# Substitutions in a minibinder against a DinB-like protein

The starting design was a 66-residue helical minibinder modelled against a DinB-like domain-containing protein from Bacteroidota.

Target sequence: MKSLYDIETLAEVLDRVSQIKADTTPIWGKMNAAQMMEHCARALDFVTGKTKPPRTLLGYILGSFIKTQYFNDTPWRKNSPTSKQYLVVDDRSFLRGKDRLERLLKEFSLGGMANCTTHPSPFFGKLTAQQHGLGQYKHIDHHLKQFGV

Starting design: MKMTPEEVRAFGRWSFRLIRRMARAGEPLGYDLTQDEIESMLVQSVNERLGDPDEGERIRREVLAE

This is the structural model for those sequences.
């Protein structure tokens, strides 16, 4: 299993992110590239300690049943909604989102496990830094695949 | 805790119905996870627990058809 704490894994992810353009369309799902960049950046805001979100009710109910998804090699099931027309993307919004995502990826990975959040995950509750490293790779990898990279 | 296959299916159906109800009502599902991510993870957990790679999506589709 790959961890985002590994320097080779960080380099892989940054390279894949660099291949995405503002007008790259997803293979599945409803997010455009700018929305995906910001979505992944928000997940990293949490693990780098910039946010401290409360536990969610759905997380209390489903969290333990699902928790293994972060920590195995099985990819998430693709949802294959038929193509929808994507809104024209503001290039400035995409570039800001991409820059933010790249900075947070570096901050999380190079900051090391000692700098990882200790706040409970909203969905899963308390996780170790090692679990966060595995989970963040799985999350970003899912969305990179979603965009063909 | 070990769920029976029937319990896994029942919990899966109930969980997809809950997610669908919350989403239609505009209720927040998670801070760092989308509905698609939560449903994809739920599908995978059902599949792994049952040893059947298709059952989670089958149940998800059944609930959507309701």
């Amino acid at each position: 299993m790959k961890s985002l704490y590994d320097i080779e894994t960080l380099a892989e992810v940054l390279d894949r992110v660099s291949q995405i353009k503002a007008d790259t369309t997803p293979i599945w799902g409803k997010m455009n590239a700018a929305q995906m960049m910001e979505h992944c950046a928000r997940a990293l805001d949490f693990v780098t300690g910039k946010t401290k979100p409360p536990r969610t009710l759905l997380g209390y109910i489903l969290g333990s049943f699902i928790k293994t998804q972060y920590f195995n090699d099985t990819p998430w099931r693709k949802n294959s909604p038929t193509s929808k027309q994507y809104l024209v993307v503001d290039d400035r919004s995409f570039l800001r989102g991409k820059d933010r995502l790249e900075r947070l990826l570096k901050e999380f990975s190079l900051g090391g496990m000692a700098n990882c959040t200790t706040h409970p995950s909203p969905f899963f509750g308390k996780l170790t830094a090692q679990q966060h490293g595995l989970g963040q790779y799985k999350h970003i990898d899912h969305h990179l695949k979603q965009f063909g990279v | 805790m070990k769920m029976t296959p029937e319990e896994v299916r029942a919990f899966g159906r109930w969980s997809f119905r809950l997610i669908r109800r919350m989403a239609r009502a505009g209720e927040p599902l998670g801070y760092d996870l989308t509905q698609d991510e939560i449903e994809s993870m739920l599908v995978q957990s059902v599949n792994e627990r049952l040893g059947d790679p298709d059952e989670g999506e089958r149940i998800r589709r059944e609930v959507l058809a309701e």

The binder's first helix lay on a hydrophobic patch formed by target L58, I61, L62 and F65, and the following loop covered target P122 and F123. Its second helix ran from the target's histidine cluster (H39, H139, H143) past W76 to F65. Every structure and binding effect described here was computed, not measured.

## Trial 1: I38M+R49L

In helix 2, binder I38 touched target F123 and L58, while binder R49 lay against target F65 and hydrogen-bonded to its backbone. The variant was predicted to bind far worse and was dropped. M38 kept the same partners, but L49 could not make the hydrogen bond, one possible cost.

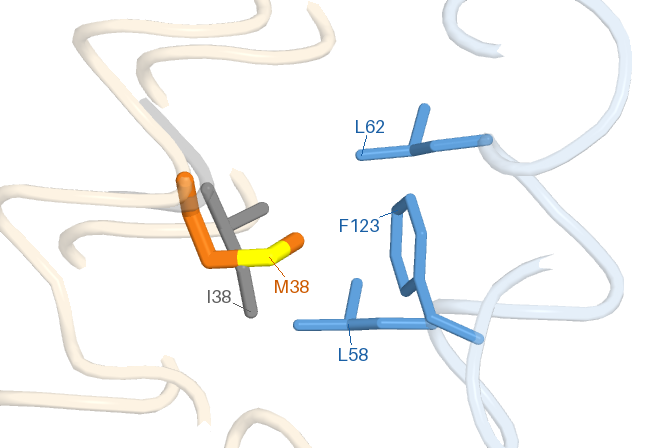
I38M beside target L58, L62 and F123, with the old side chain gray, the new one orange and target residues blue. In every panel, a dashed line is a polar contact in that particular model; only those that persist from model to model count as bonds in the text.

## Trial 2: S45A

Binder S45, in helix 2, hydrogen-bonded to the backbone of target F65. With alanine, the binder was predicted to bind better and became the working design. A45 nestled against target F65 and I66, and binder E48 gained a hydrogen bond to target Q69. A small nonpolar group probably suited this hydrophobic spot.

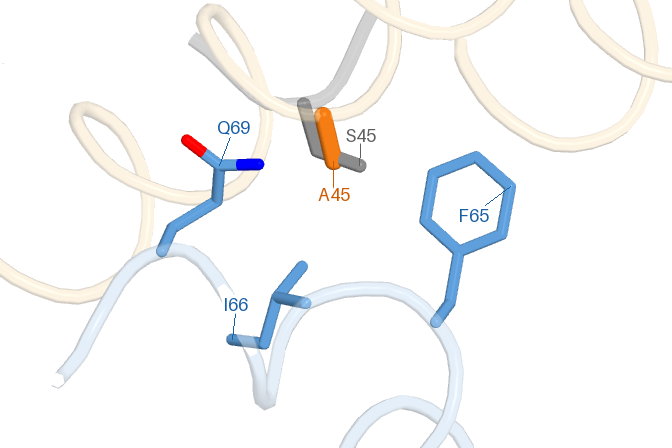
S45A with target F65, I66 and Q69.

## Trial 3: V43E+A45N

Binder V43 grazed target R77, and binder A45 sat on target F65 and I66. Predicted binding was worse, so neither substitution stayed. E43 formed a salt bridge with target R77, and binder N45 hydrogen-bonded to target Q69 and the F65 backbone. These bonds may not have repaid the cost of stripping water from polar groups.

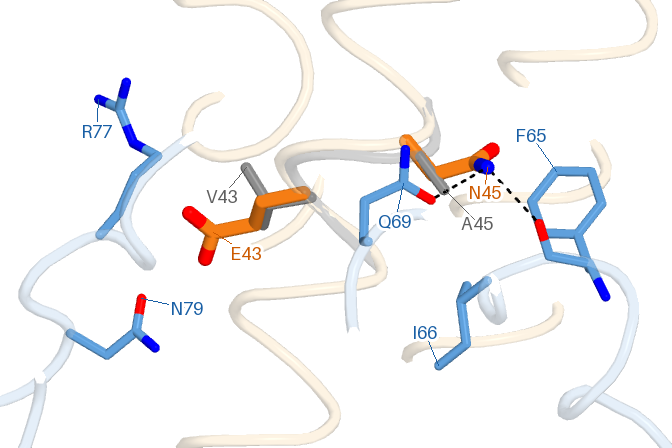
A45N and V43E with target F65, I66, Q69 and R77.

## Trial 4: E37D+Q44N

In helix 2, binder E37 hydrogen-bonded to the target's histidine cluster. Binder Q44 touched target Q69, T74 and R77 and bonded to the P75 backbone. The shortened pair was predicted to bind better and was carried forward. Both kept their hydrogen bonds, while binder D36 gained bonds to target W28 and H142. Shorter side chains may have let the helix settle closer, though neither was tested alone.

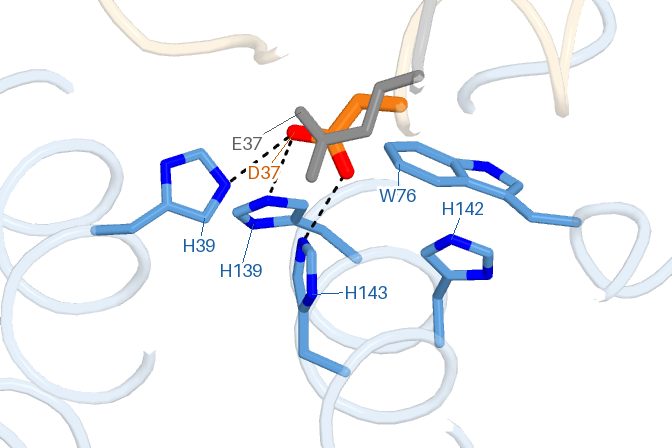
E37D among target H39, W76, H139, H142 and H143.

## Trial 5: V43A+R49N

Binder V43 rested on target R77, and binder R49 still bonded to the target F65 backbone. The prediction was far worse binding, and the working design stood. Both replacements touched their old partners, but N49 lost the hydrogen bond, perhaps for lack of reach.

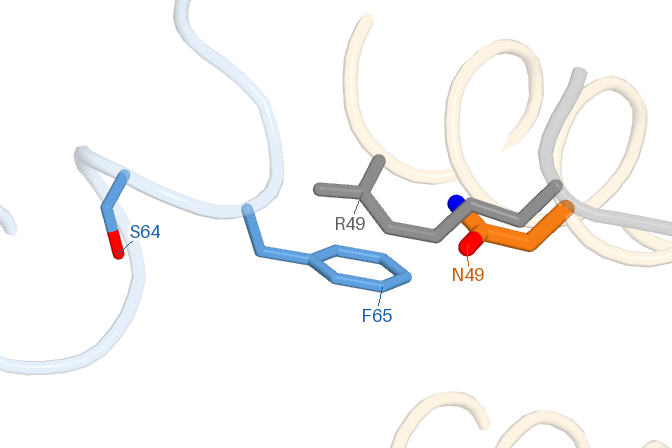
R49N near target S64 and F65.

## Trial 6: L29W+M41S

Binder loop residue L29 touched target L58, while M41 of helix 2 reached among target I66, Q69, Y70, W76 and F124. This pair was predicted to bind far worse and was discarded. W29 still met target L58, but S41 retained only target I66, probably leaving a largely hydrophobic pocket unfilled.

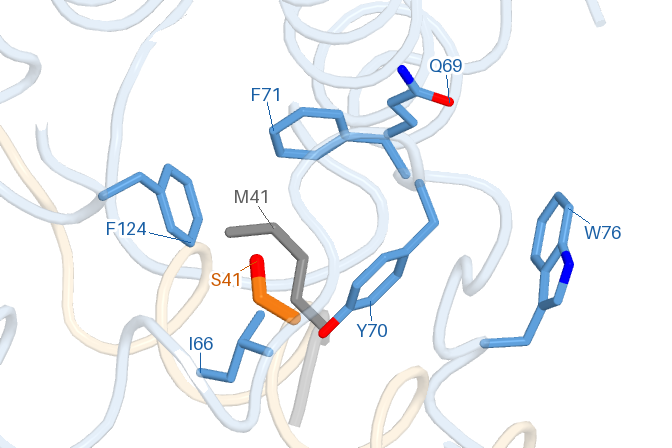
M41S with target I66, Q69, Y70, W76 and F124.

## Trial 7: F11Y+S15A+L64E+A65D

In helix 1, binder F11 touched target L62 and F65, and binder S15 touched target L62. Binder L64 and A65, in helix 3, had no lasting target contact. Predicted binding was better, and all four substitutions entered the working design.

Y11 and A15 kept the same partners, while E64 and D65 stayed off the interface. Binder W14 and L18 now reached target L62, and binder M22 reached target L57. Helix 1 may have seated more snugly, but no single substitution could be credited.

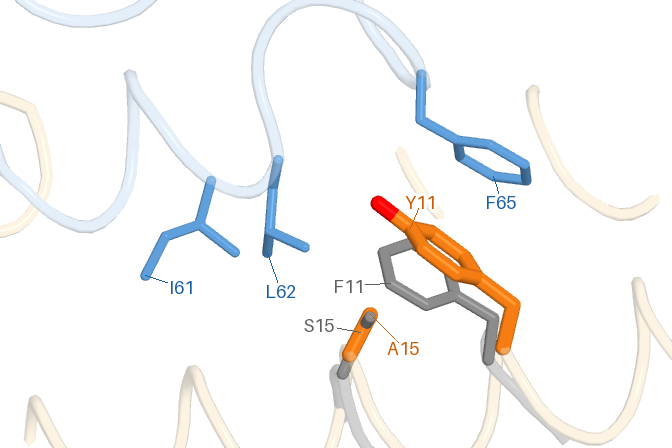
F11Y and S15A with target I61, L62 and F65.

## Trial 8: G30Y

Binder G30, in the loop, only brushed target T56, P122 and F123. The tyrosine variant was predicted to bind worse and was set aside. Y30 found no steady partner. The contacts explained little, although the loop may need glycine's backbone freedom.

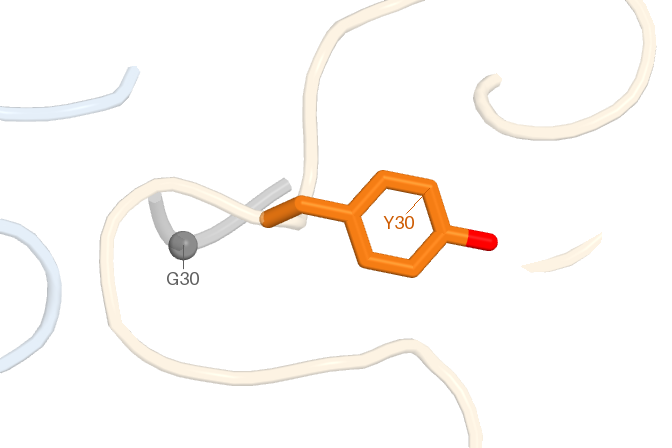
G30Y, with the old binder laid onto the new pose and no target residue close enough to draw.

## Trial 9: L18R+V46L

Binder L18 lay across target L58, I61 and L62, and binder V46 touched target F65. Worse predicted binding left the working design unchanged. L46 kept its contact, but R18 merely skimmed target L57, L58 and I61. A charged side chain was probably a poor match for this greasy patch.

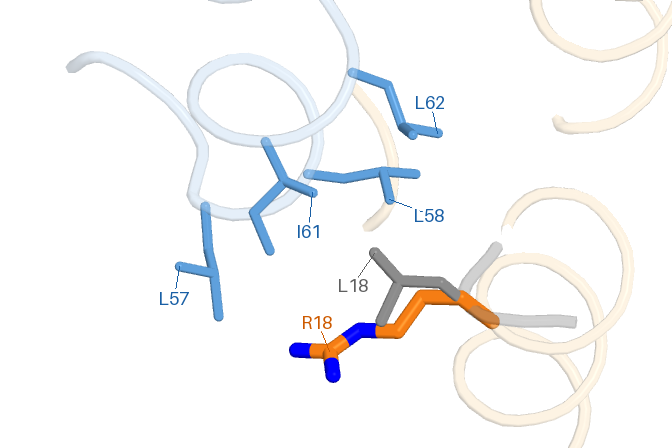
L18R beside target L57, L58, I61 and L62.

## Trial 10: Y11F+D37E+N44D+R61E

Binder Y11 touched target L62 and F65, and binder D37 bonded to the histidine cluster. Binder N44 met target Q69 and the P75 backbone, while R61 of helix 3 grazed target S80. The combination was predicted to bind far worse and was not kept.

F11 and E37 preserved their positions' contacts, and E61 made no steady ones. D44 traded the backbone hydrogen bond for a salt bridge with target R77, and helix 1 lost some packing. Either change might have contributed.

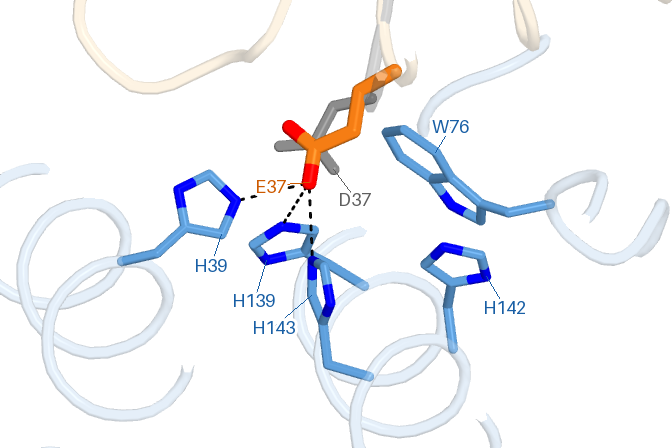
D37E among target H39, W76, H139, H142 and H143.

## Trial 11: Y31W

Binder Y31, in the loop, lay against target P53, P54, T56 and P122. Predicted binding was about the same, and tyrosine stayed. W31 kept target P53 and P122 and added R42, suggesting that either aromatic ring could cover these prolines.

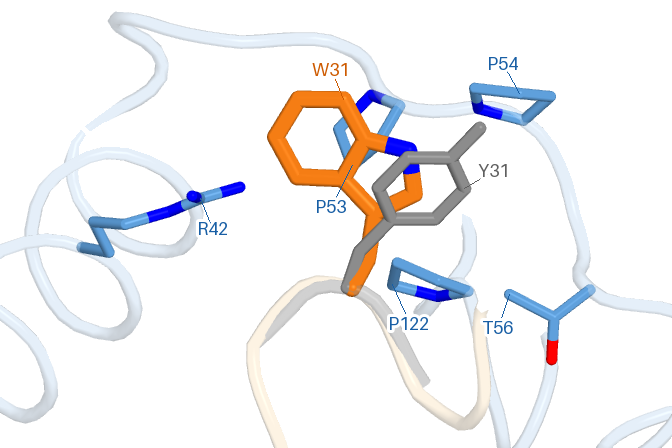
Y31W with target R42, P53, P54, T56 and P122.

## Trial 12: M41N

Binder M41 filled the pocket lined by target I66, Q69, Y70, W76 and F124. With asparagine the design was predicted to bind worse, so methionine remained. N41 hydrogen-bonded to target W76 and the Y70 backbone but lost F124. As with serine, a shorter polar group seemed a poor replacement for hydrophobic bulk.

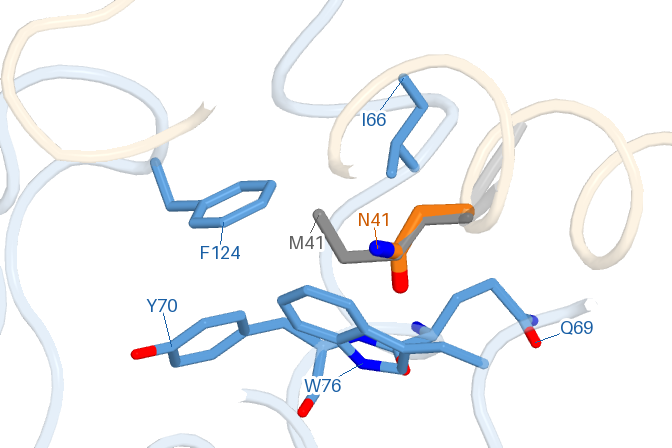
M41N with target I66, Q69, Y70, W76 and F124.

## Trial 13: R49F+P53S

Binder R49 leaned on target F65, and the backbone of binder loop residue P53 bonded to target R77. Far worse binding was predicted, and both substitutions were dropped. S53 kept the bond, while F49 only glanced off target F65 and Q69. Arginine had no hydrogen bond to the target in this working design, so its long, flexible shape may also have mattered.

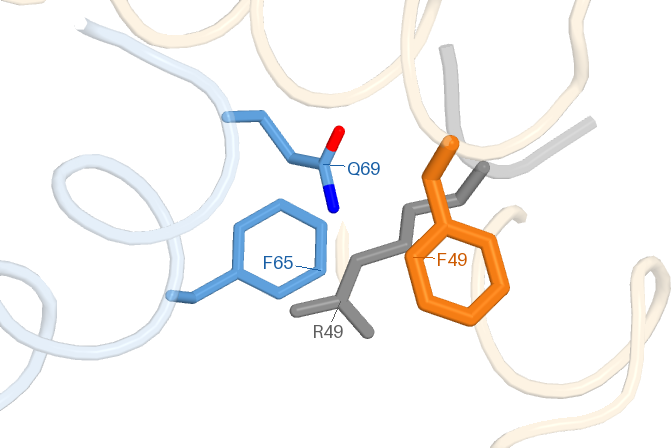
R49F near target F65 and Q69.

## Trial 14: L29S+T34S+I38V+E48Y

Binder L29 touched target L58 and bonded through its backbone to target T56. Binder T34, I38 and E48 met target H39, F123 and Q69, respectively. The set was predicted to bind far worse and was rejected.

S29 kept only the backbone bond, S34 scarcely reached its partner, V38 held its contact, and Y48 replaced a hydrogen bond with packing. Binder Y31 and L33 also lost contacts, suggesting a loosened loop.

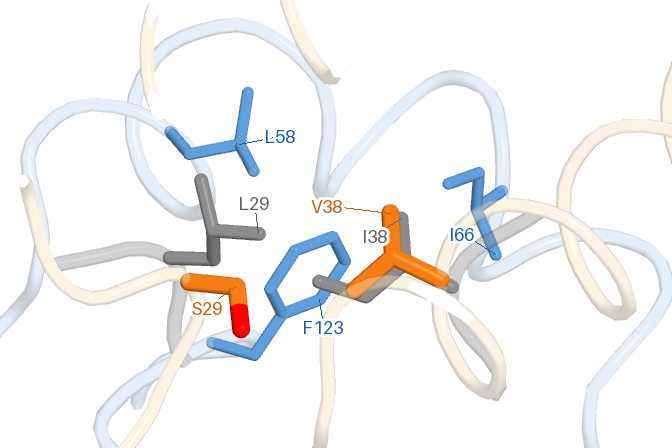
L29S and I38V with target L58, I66 and F123.

## Trial 15: Y11W

Binder Y11 rested on target L62 and F65. Tryptophan made predicted binding worse and was not retained. W11 touched the same residues, but binder W14 and L18 lost target L62. The larger ring may have nudged helix 1, though those contacts also vanished in unrelated trials.

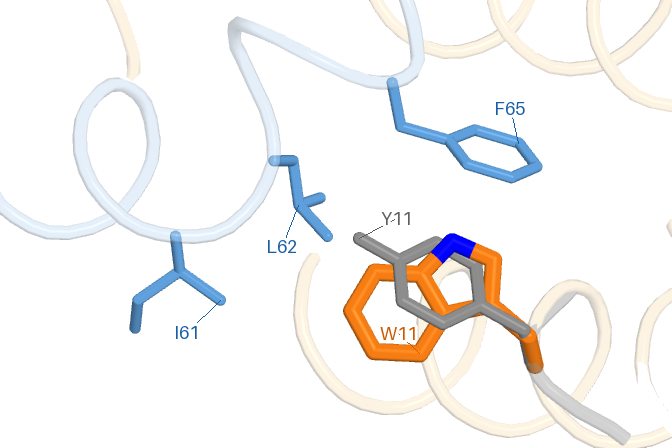
Y11W with target I61, L62 and F65.

## Trial 16: L33Y+A45T

Binder loop residue L33 touched target F123 and F124, and binder A45 touched target F65 and Q69. The pair was predicted to bind far worse, leaving the working design in place. Y33 added a hydrogen bond to target Y70 and contacts with W76 and H139, while binder T45 lost target Q69. Extra bulk at either position may have disturbed the fit.

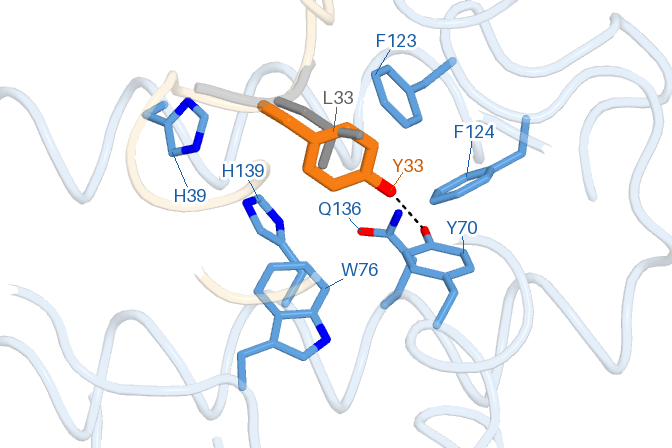
L33Y among target Y70, W76, F123, F124 and H139.

## The resulting design

The best design came from trial 7 and carried F11Y+S15A+E37D+Q44N+S45A+L64E+A65D. It was predicted to bind far better than the start, with a confidently modelled interface.

Final sequence: MKMTPEEVRAYGRWAFRLIRRMARAGEPLGYDLTQDDIESMLVNAVNERLGDPDEGERIRREVEDE

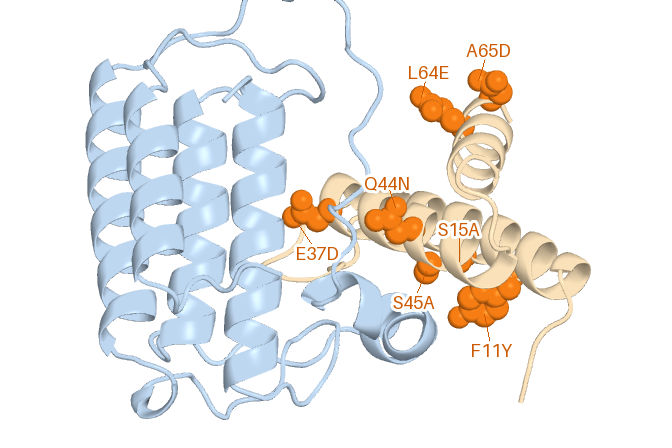
The final complex, with the target pale blue, the binder pale orange and side chains that differ from the start as orange spheres.

## What this target wants from a binder

The predictions favor hydrophobic cover for the target's L58–F65 patch, supplied by binder Y11, W14, A15, L18 and I19. In the binder's loop, they favor glycine at 30 and accept tyrosine or tryptophan at 31. On helix 2, they favor methionine filling the pocket at 41 and a small alanine at 45.

Evidence from combined substitutions is less certain. It supports binder D37 at the histidine cluster, N44 as a hydrogen-bond donor to the target backbone, R49 beside target F65, and leucines at binder positions 29 and 33.

The predictions disfavor short polar residues at binder position 41 and tryptophan at 11, and probably also arginine at 18 and larger polar groups at 45. Added salt bridges or hydrogen bonds did not ensure better predicted binding, so they are best sought where hydrophobic packing stays intact.